Editing a minibinder against UPF0234 protein Pcatena_07690

The target is the bacterial UPF0234 protein Pcatena_07690.

Target sequence: MAKDSSFDVVSTVDMQEVDNAVQQTARELTQRYDLKGSGSSIELAKADATITVCAPAEFVANQVIDILNGRLVKRQVDLKSVRWDKPVAASGDSVRVIGHVVQGIDKECAKKISKDIRDLKLKVKAQIDDDKLRVTSPSRDALQQVISHLRSQDYGIPLQFNNYR

Starting binder sequence: GDEEEAEEFRRRFERILREEDEEDRRRQFRQFRALLRRFRGKPNERELSRNALIGLVMYFLQRHDPELYRRYDSPGFQRFLERLLDEFLR

Co-folded model of the target and the binder:
Amino acid sequence: MAKDSSFDVVSTVDMQEVDNAVQQTARELTQRYDLKGSGSSIELAKADATITVCAPAEFVANQVIDILNGRLVKRQVDLKSVRWDKPVAASGDSVRVIGHVVQGIDKECAKKISKDIRDLKLKVKAQIDDDKLRVTSPSRDALQQVISHLRSQDYGIPLQFNNYR
Amino acid sequence: GDEEEAEEFRRRFERILREEDEEDRRRQFRQFRALLRRFRGKPNERELSRNALIGLVMYFLQRHDPELYRRYDSPGFQRFLERLLDEFLR
């Protein structure tokens, strides 16, 4: 009887730290003279895990995002935790930019990770379980090789490995 | 000196604008000019316009000329910026 070991591949963010960074950025927008009069805003919708930046121009929106990124870095939030859509036109020649805060591993990314694990040709099984993956093997060495490989790749989101069994 | 550095900023910024995607460049400048129109007549018009121009210039420099971007606080940059601002506010 083989006794299998396993671990989970997840992608999580501390939403409270993201909220703190957004609130700090929002306060800066109301305090800086050059931004206070610009009509810019930033808001986090925790339920949707989305950050909305509104600005009178794309280059102003980029200033707001740059401020936010500085706050996120100071709070040790990986900048890959937010995926920014392309700016879209909003009323009065303004722009809106939506940032999506990571909420686990989406289906497309999970399929890519699963395929990459399979292509290692190790005695491992990867199962996609909702918003995470579980990797199982009778060989702990194989599991460490999977972890090492996934850490060397860039999937556009931060990965964490936990729930070792 | 300061004058020489200001000319360097002008030359390299203009190069970036020539090499930039035309549609993106036109969109950024259209939005910038619209913003200047909103500031027109306000008591602090020049200060608001200057800050917006810094944002516009830094948008292009950060993306295309990081070495020049890091010199944003120099006297040469300030001279370049004031001259460019004068052109937009005439």

All structures and outcomes here are computed predictions, and none has been tested by experiment.

1. If Tyr59 to Phe and Gln62 to Lys are engineered into helix 3 of the starting binder, the target is predicted to find it a tighter partner. The starting design cannot be placed reliably on the target, but this mutant can. Binder Phe59, lacking tyrosine's hydroxyl, rests against target Phe59 and Asn62, while the positive Lys62 forms a salt bridge with target Asp66. Either edit or both could explain the gain. This mutant becomes the template, the best design so far, on which further edits are made.

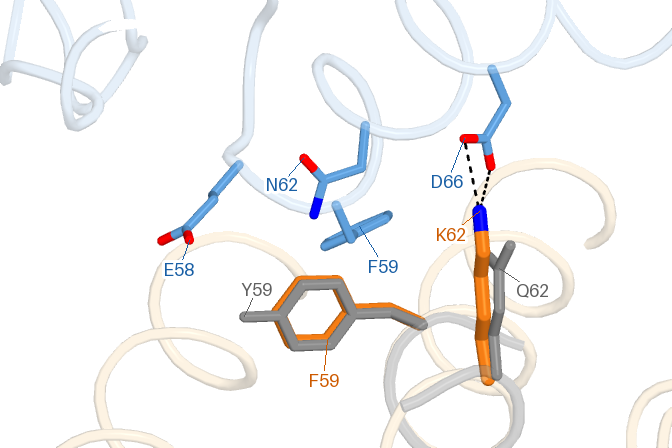
Tyr59 to Phe and Gln62 to Lys, with old side chains gray, new ones orange, and target Glu58, Phe59, Asn62 and Asp66 blue. Each close-up shows one of several predicted models, with close polar atoms joined by dashes; the text follows the consensus of the predictions, so the two can differ.

2. When Arg38 to Val in helix 2 is introduced into the template along with Glu47 to Met and Gly55 to Leu in helix 3, predicted binding declines sharply. The old residues only graze the target: Arg38 at its Pro56, Glu47 at its Tyr33, and Gly55 at its Phe59 and Gln63. The mutant has no dependable bound arrangement, so there are no new contacts to inspect, and no single edit can be blamed. All three are dropped.

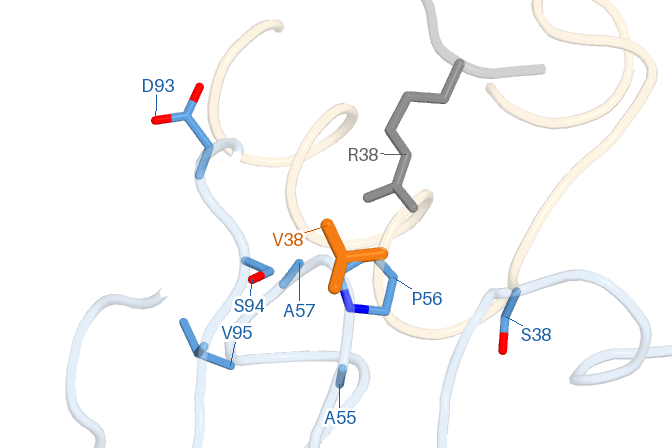
Arg38 to Val, overlaid on the template's pose, near target Ser38, Pro56, Ala57 and Asp93.

3. With Lys62 to Phe in helix 3, modelled binding suffers badly. An uncharged ring cannot reproduce the lysine's salt bridge to target Asp66, and the binder's placement becomes uncertain. This suggests that the charge pair helps anchor the complex. The template keeps Lys62.

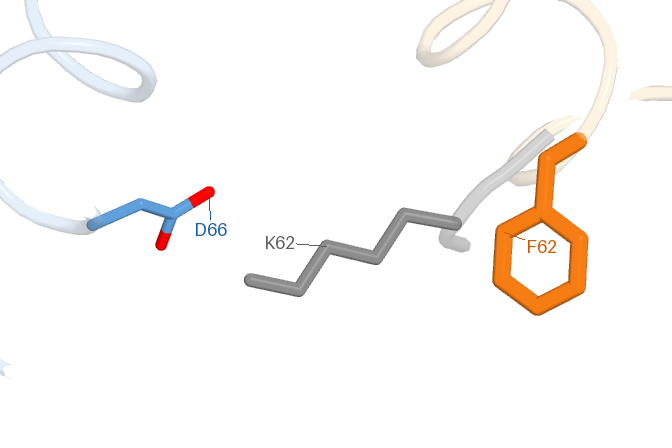
Lys62 to Phe, overlaid on the template's pose, beside target Asp66.

4. Gly55 to Phe in helix 3 leaves the design a stronger binder in the prediction. Glycine, having no side chain, only brushes target Phe59 and Gln63. The new ring packs against both and reaches target loop residues Asp34 and Leu35, probably filling space that was empty. Binder Glu47 also gains a hydrogen bond to target Tyr33. Phe55 joins the template.

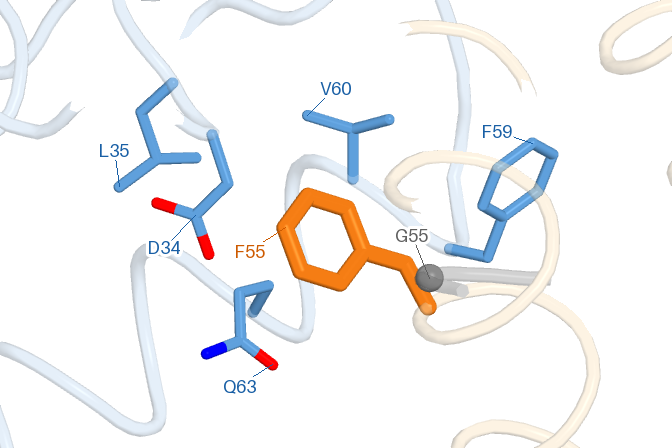
Gly55 to Phe among target Asp34, Leu35, Phe59, Val60 and Gln63.

5. Combining Gln31 to Glu in helix 2 with Phe55 to Ser in helix 3 is computed to be a strongly affinity-reducing change. In the template, Gln31 lies against target Ala57 and hydrogen bonds to the backbone of target Glu58 and Asp93. Glutamate lacks the amide's hydrogen bond donor and would bring negative charge near those acidic residues, while serine is too small to replace the ring's packing. Either could explain why the mutant finds no clear position on the target. Neither edit is kept.

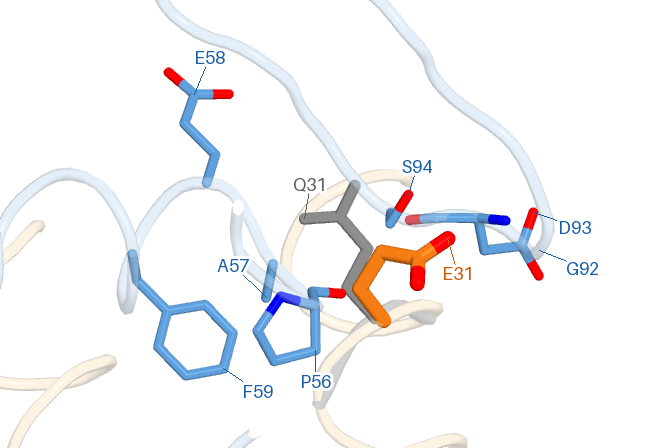
Gln31 to Glu, overlaid on the template's pose, near target Ala57, Glu58 and Asp93.

6. The expected effect on affinity of Leu56 to Trp, in helix 3, is detrimental. Both side chains lean on target Phe59, so the larger one finds no new partner, and the salt bridge from binder Arg30 to target Asp93 disappears. The extra bulk may disturb the fit, though the contacts do not settle the cause. Leu56 stays.

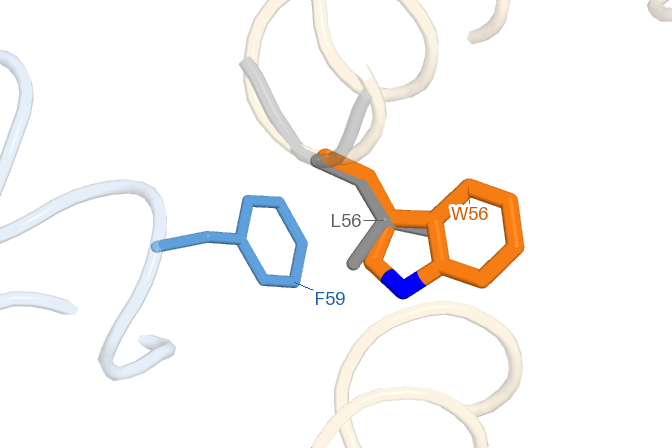
Leu56 to Trp beside target Phe59.

7. If Phe55 to His is built into the template, the target is predicted to find it a much looser partner. Histidine touches and hydrogen bonds to target Gln63, but gives up the packing against target Asp34, Leu35 and Phe59. Elsewhere, binder Arg38 gains a hydrogen bond to the backbone of target Gly37, and binder Leu48 settles against target Tyr33. These additions apparently cannot offset a smaller, more polar ring in a partly hydrophobic site. The template retains Phe55.

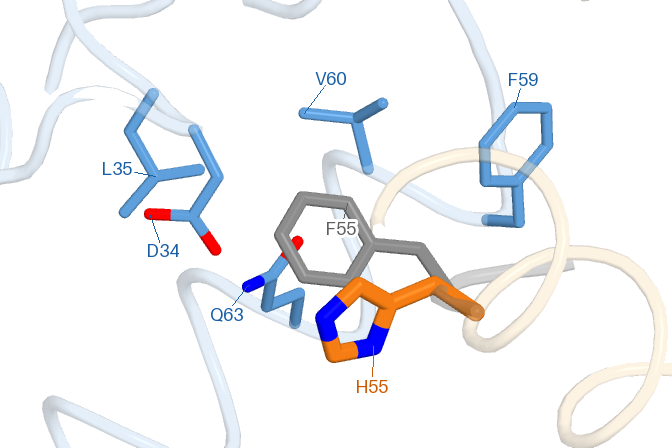
Phe55 to His among target Asp34, Leu35, Phe59, Val60 and Gln63.

8. When Phe55 to Tyr is introduced into the template, computed binding holds about steady. Tyrosine preserves the packing against target Leu35, Phe59 and Gln63 and adds hydrogen bonds to target Arg32 and Asp34. Binder Asn44 now packs against and hydrogen bonds to target Tyr33, while binder Arg30 loses its salt bridge. Polar groups must shed water to pair up, which may be why the new bonds bring no clear gain. The six-membered ring seems to be what counts, and the template is unchanged.

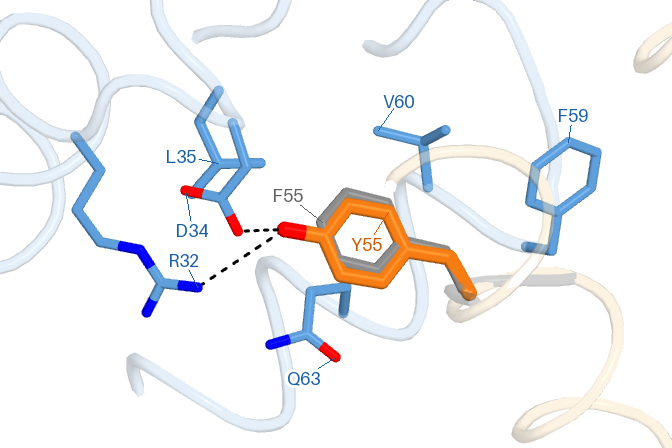
Phe55 to Tyr among target Arg32, Asp34, Leu35, Phe59 and Gln63.

9. With Ser49 to Val and Ala52 to Met in helix 3, plus Asp73 to Gln in a loop, predicted binding improves. Ala52 only skims target Phe59, whereas the longer, flexible methionine lies against target Asp34. Binder positions 49 and 73 make no lasting contact before or after, so Met52 is a plausible source of the gain, although it is not tested alone. The bridge from binder Arg30 to target Asp93 is lost here too, and so appears dispensable. All three edits enter the template.

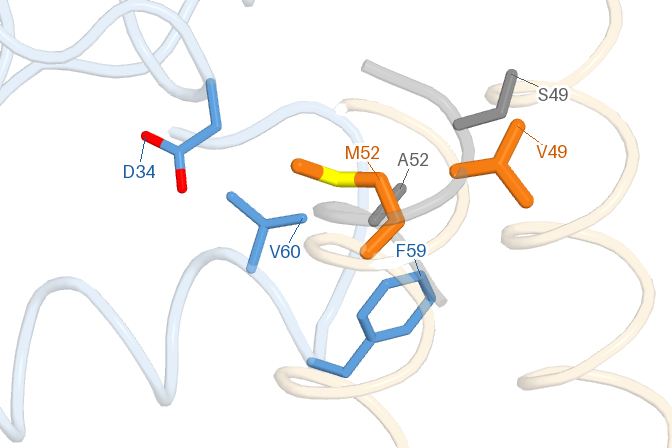
Ala52 to Met and Ser49 to Val, with target Asp34, Phe59 and Val60.

10. Glu14 to Arg in helix 1 leaves the design about an equally good binder, as modelled. Neither side chain keeps contact with the target, which probably explains why even a charge reversal matters so little. The edit is not carried forward.

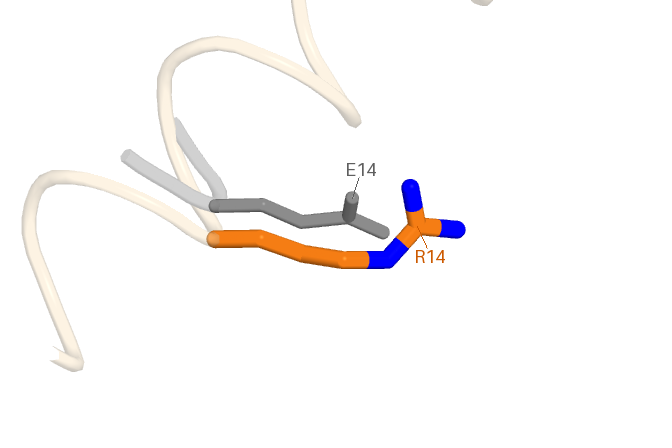
Glu14 to Arg, with no target residue near enough to draw.

11. Asn51 to Ser in helix 3 is predicted to be an affinity-enhancing change. Both residues hydrogen bond to target Asp34 and sit against it, so the contacts do not explain the difference. The shorter serine may make that bond with less crowding. Ser51 becomes part of the template.

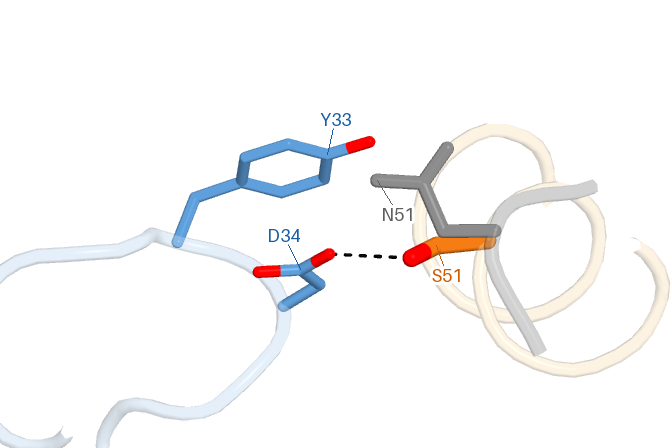
Asn51 to Ser beside target Tyr33 and Asp34.

12. The computed effect on affinity of Gln31 to Phe, in helix 2, is severely detrimental. The ring spreads over target Pro56, Ala57, Phe59 and Val60, but it cannot make glutamine's hydrogen bonds to the backbone of target Glu58 and Asp93. Broader hydrophobic contact seems a poor exchange for those directional bonds. The template keeps Gln31.

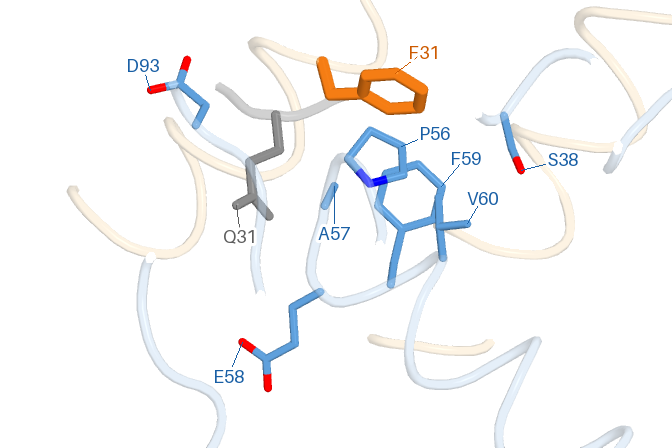
Gln31 to Phe among target Pro56, Ala57, Glu58, Phe59, Val60 and Asp93.

13. If Glu47 to Asp is engineered into helix 3, the target is expected to find the binder an essentially unchanged partner. In this template Glu47 only grazes target Tyr33, and aspartate does the same. Shortening a peripheral side chain while keeping its charge apparently changes little, and Glu47 remains.

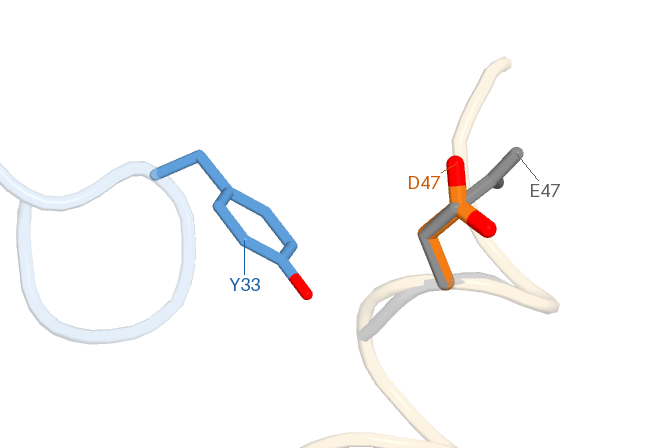
Glu47 to Asp beside target Tyr33.

14. When Phe55 to Leu is introduced into the template, predicted binding declines. Phe55 here packs against target Leu35, Phe59 and Gln63, and leucine keeps the last two but no longer reaches target Leu35. Hydrophobicity alone therefore seems insufficient without the ring's reach and flat shape. The edit is set aside.

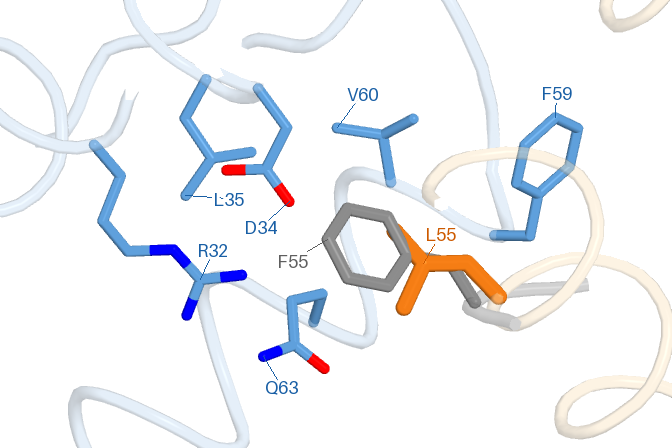
Phe55 to Leu among target Asp34, Leu35, Phe59 and Gln63.

15. With Phe55 to Asp, modelled binding suffers greatly. Aspartate still touches target Phe59 and Gln63, but loses target Leu35 and puts a negative charge close to target Asp34. Binder Ser51 loses its hydrogen bond to Asp34 and binder Met52 its packing there, suggesting that repulsion unsettles the neighbouring contacts. Binder Asn44 gains a hydrogen bond and packing with target Tyr33, evidently too little to compensate. Phe55 stays.

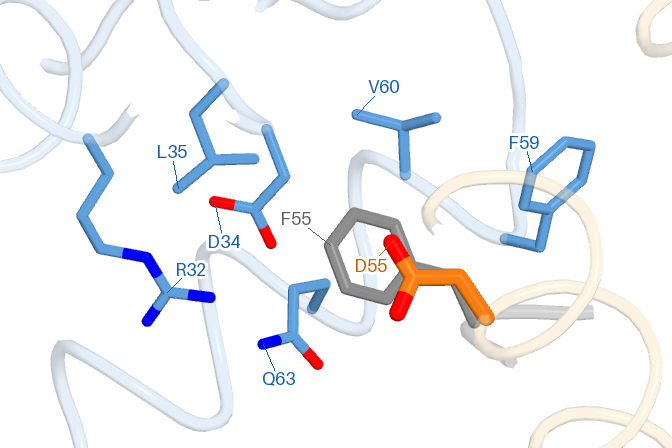
Phe55 to Asp among target Arg32, Asp34, Leu35, Phe59 and Gln63.

The best design overall is mutant 11, which has a confidently modelled interface and is predicted to bind far better than the start. It carries Ser49 to Val, Asn51 to Ser, Ala52 to Met, Gly55 to Phe, Tyr59 to Phe, Gln62 to Lys and Asp73 to Gln.

Final binder sequence: GDEEEAEEFRRRFERILREEDEEDRRRQFRQFRALLRRFRGKPNERELVRSMLIFLVMFFLKRHDPELYRRYQSPGFQRFLERLLDEFLR

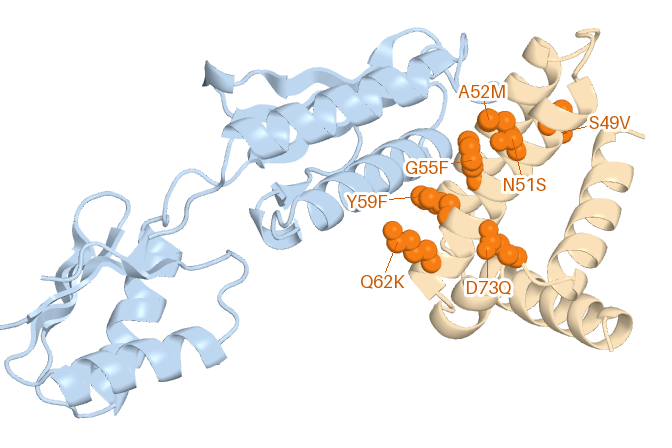
The final complex, with the target pale blue, the binder pale orange, and side chains that differ from the start as orange spheres.

The predictions favor a binder that surrounds target Phe59 with hydrophobic side chains, here Phe32 and Leu35 from helix 2 and Phe55, Leu56 and Phe59 from helix 3. Binder position 55 does best with phenylalanine or tyrosine, whose rings span from target Phe59 and Gln63 to target Leu35. Along that target loop, the favored design sets a small hydrogen bonding Ser51 and a long Met52 against target Asp34, with binder Leu48 against target Tyr33.

Around this core, the predictions favor well-matched polar partners: a positive side chain at binder position 62 for target Asp66, and glutamine at 31 for the backbone of target Glu58 and Asp93. Binder Arg27 and Gln28 also engage target Glu58, though no edit tests them. They argue against phenylalanine at binder position 31 or 62, tryptophan at 56, and smaller side chains at 55, especially polar or negatively charged ones.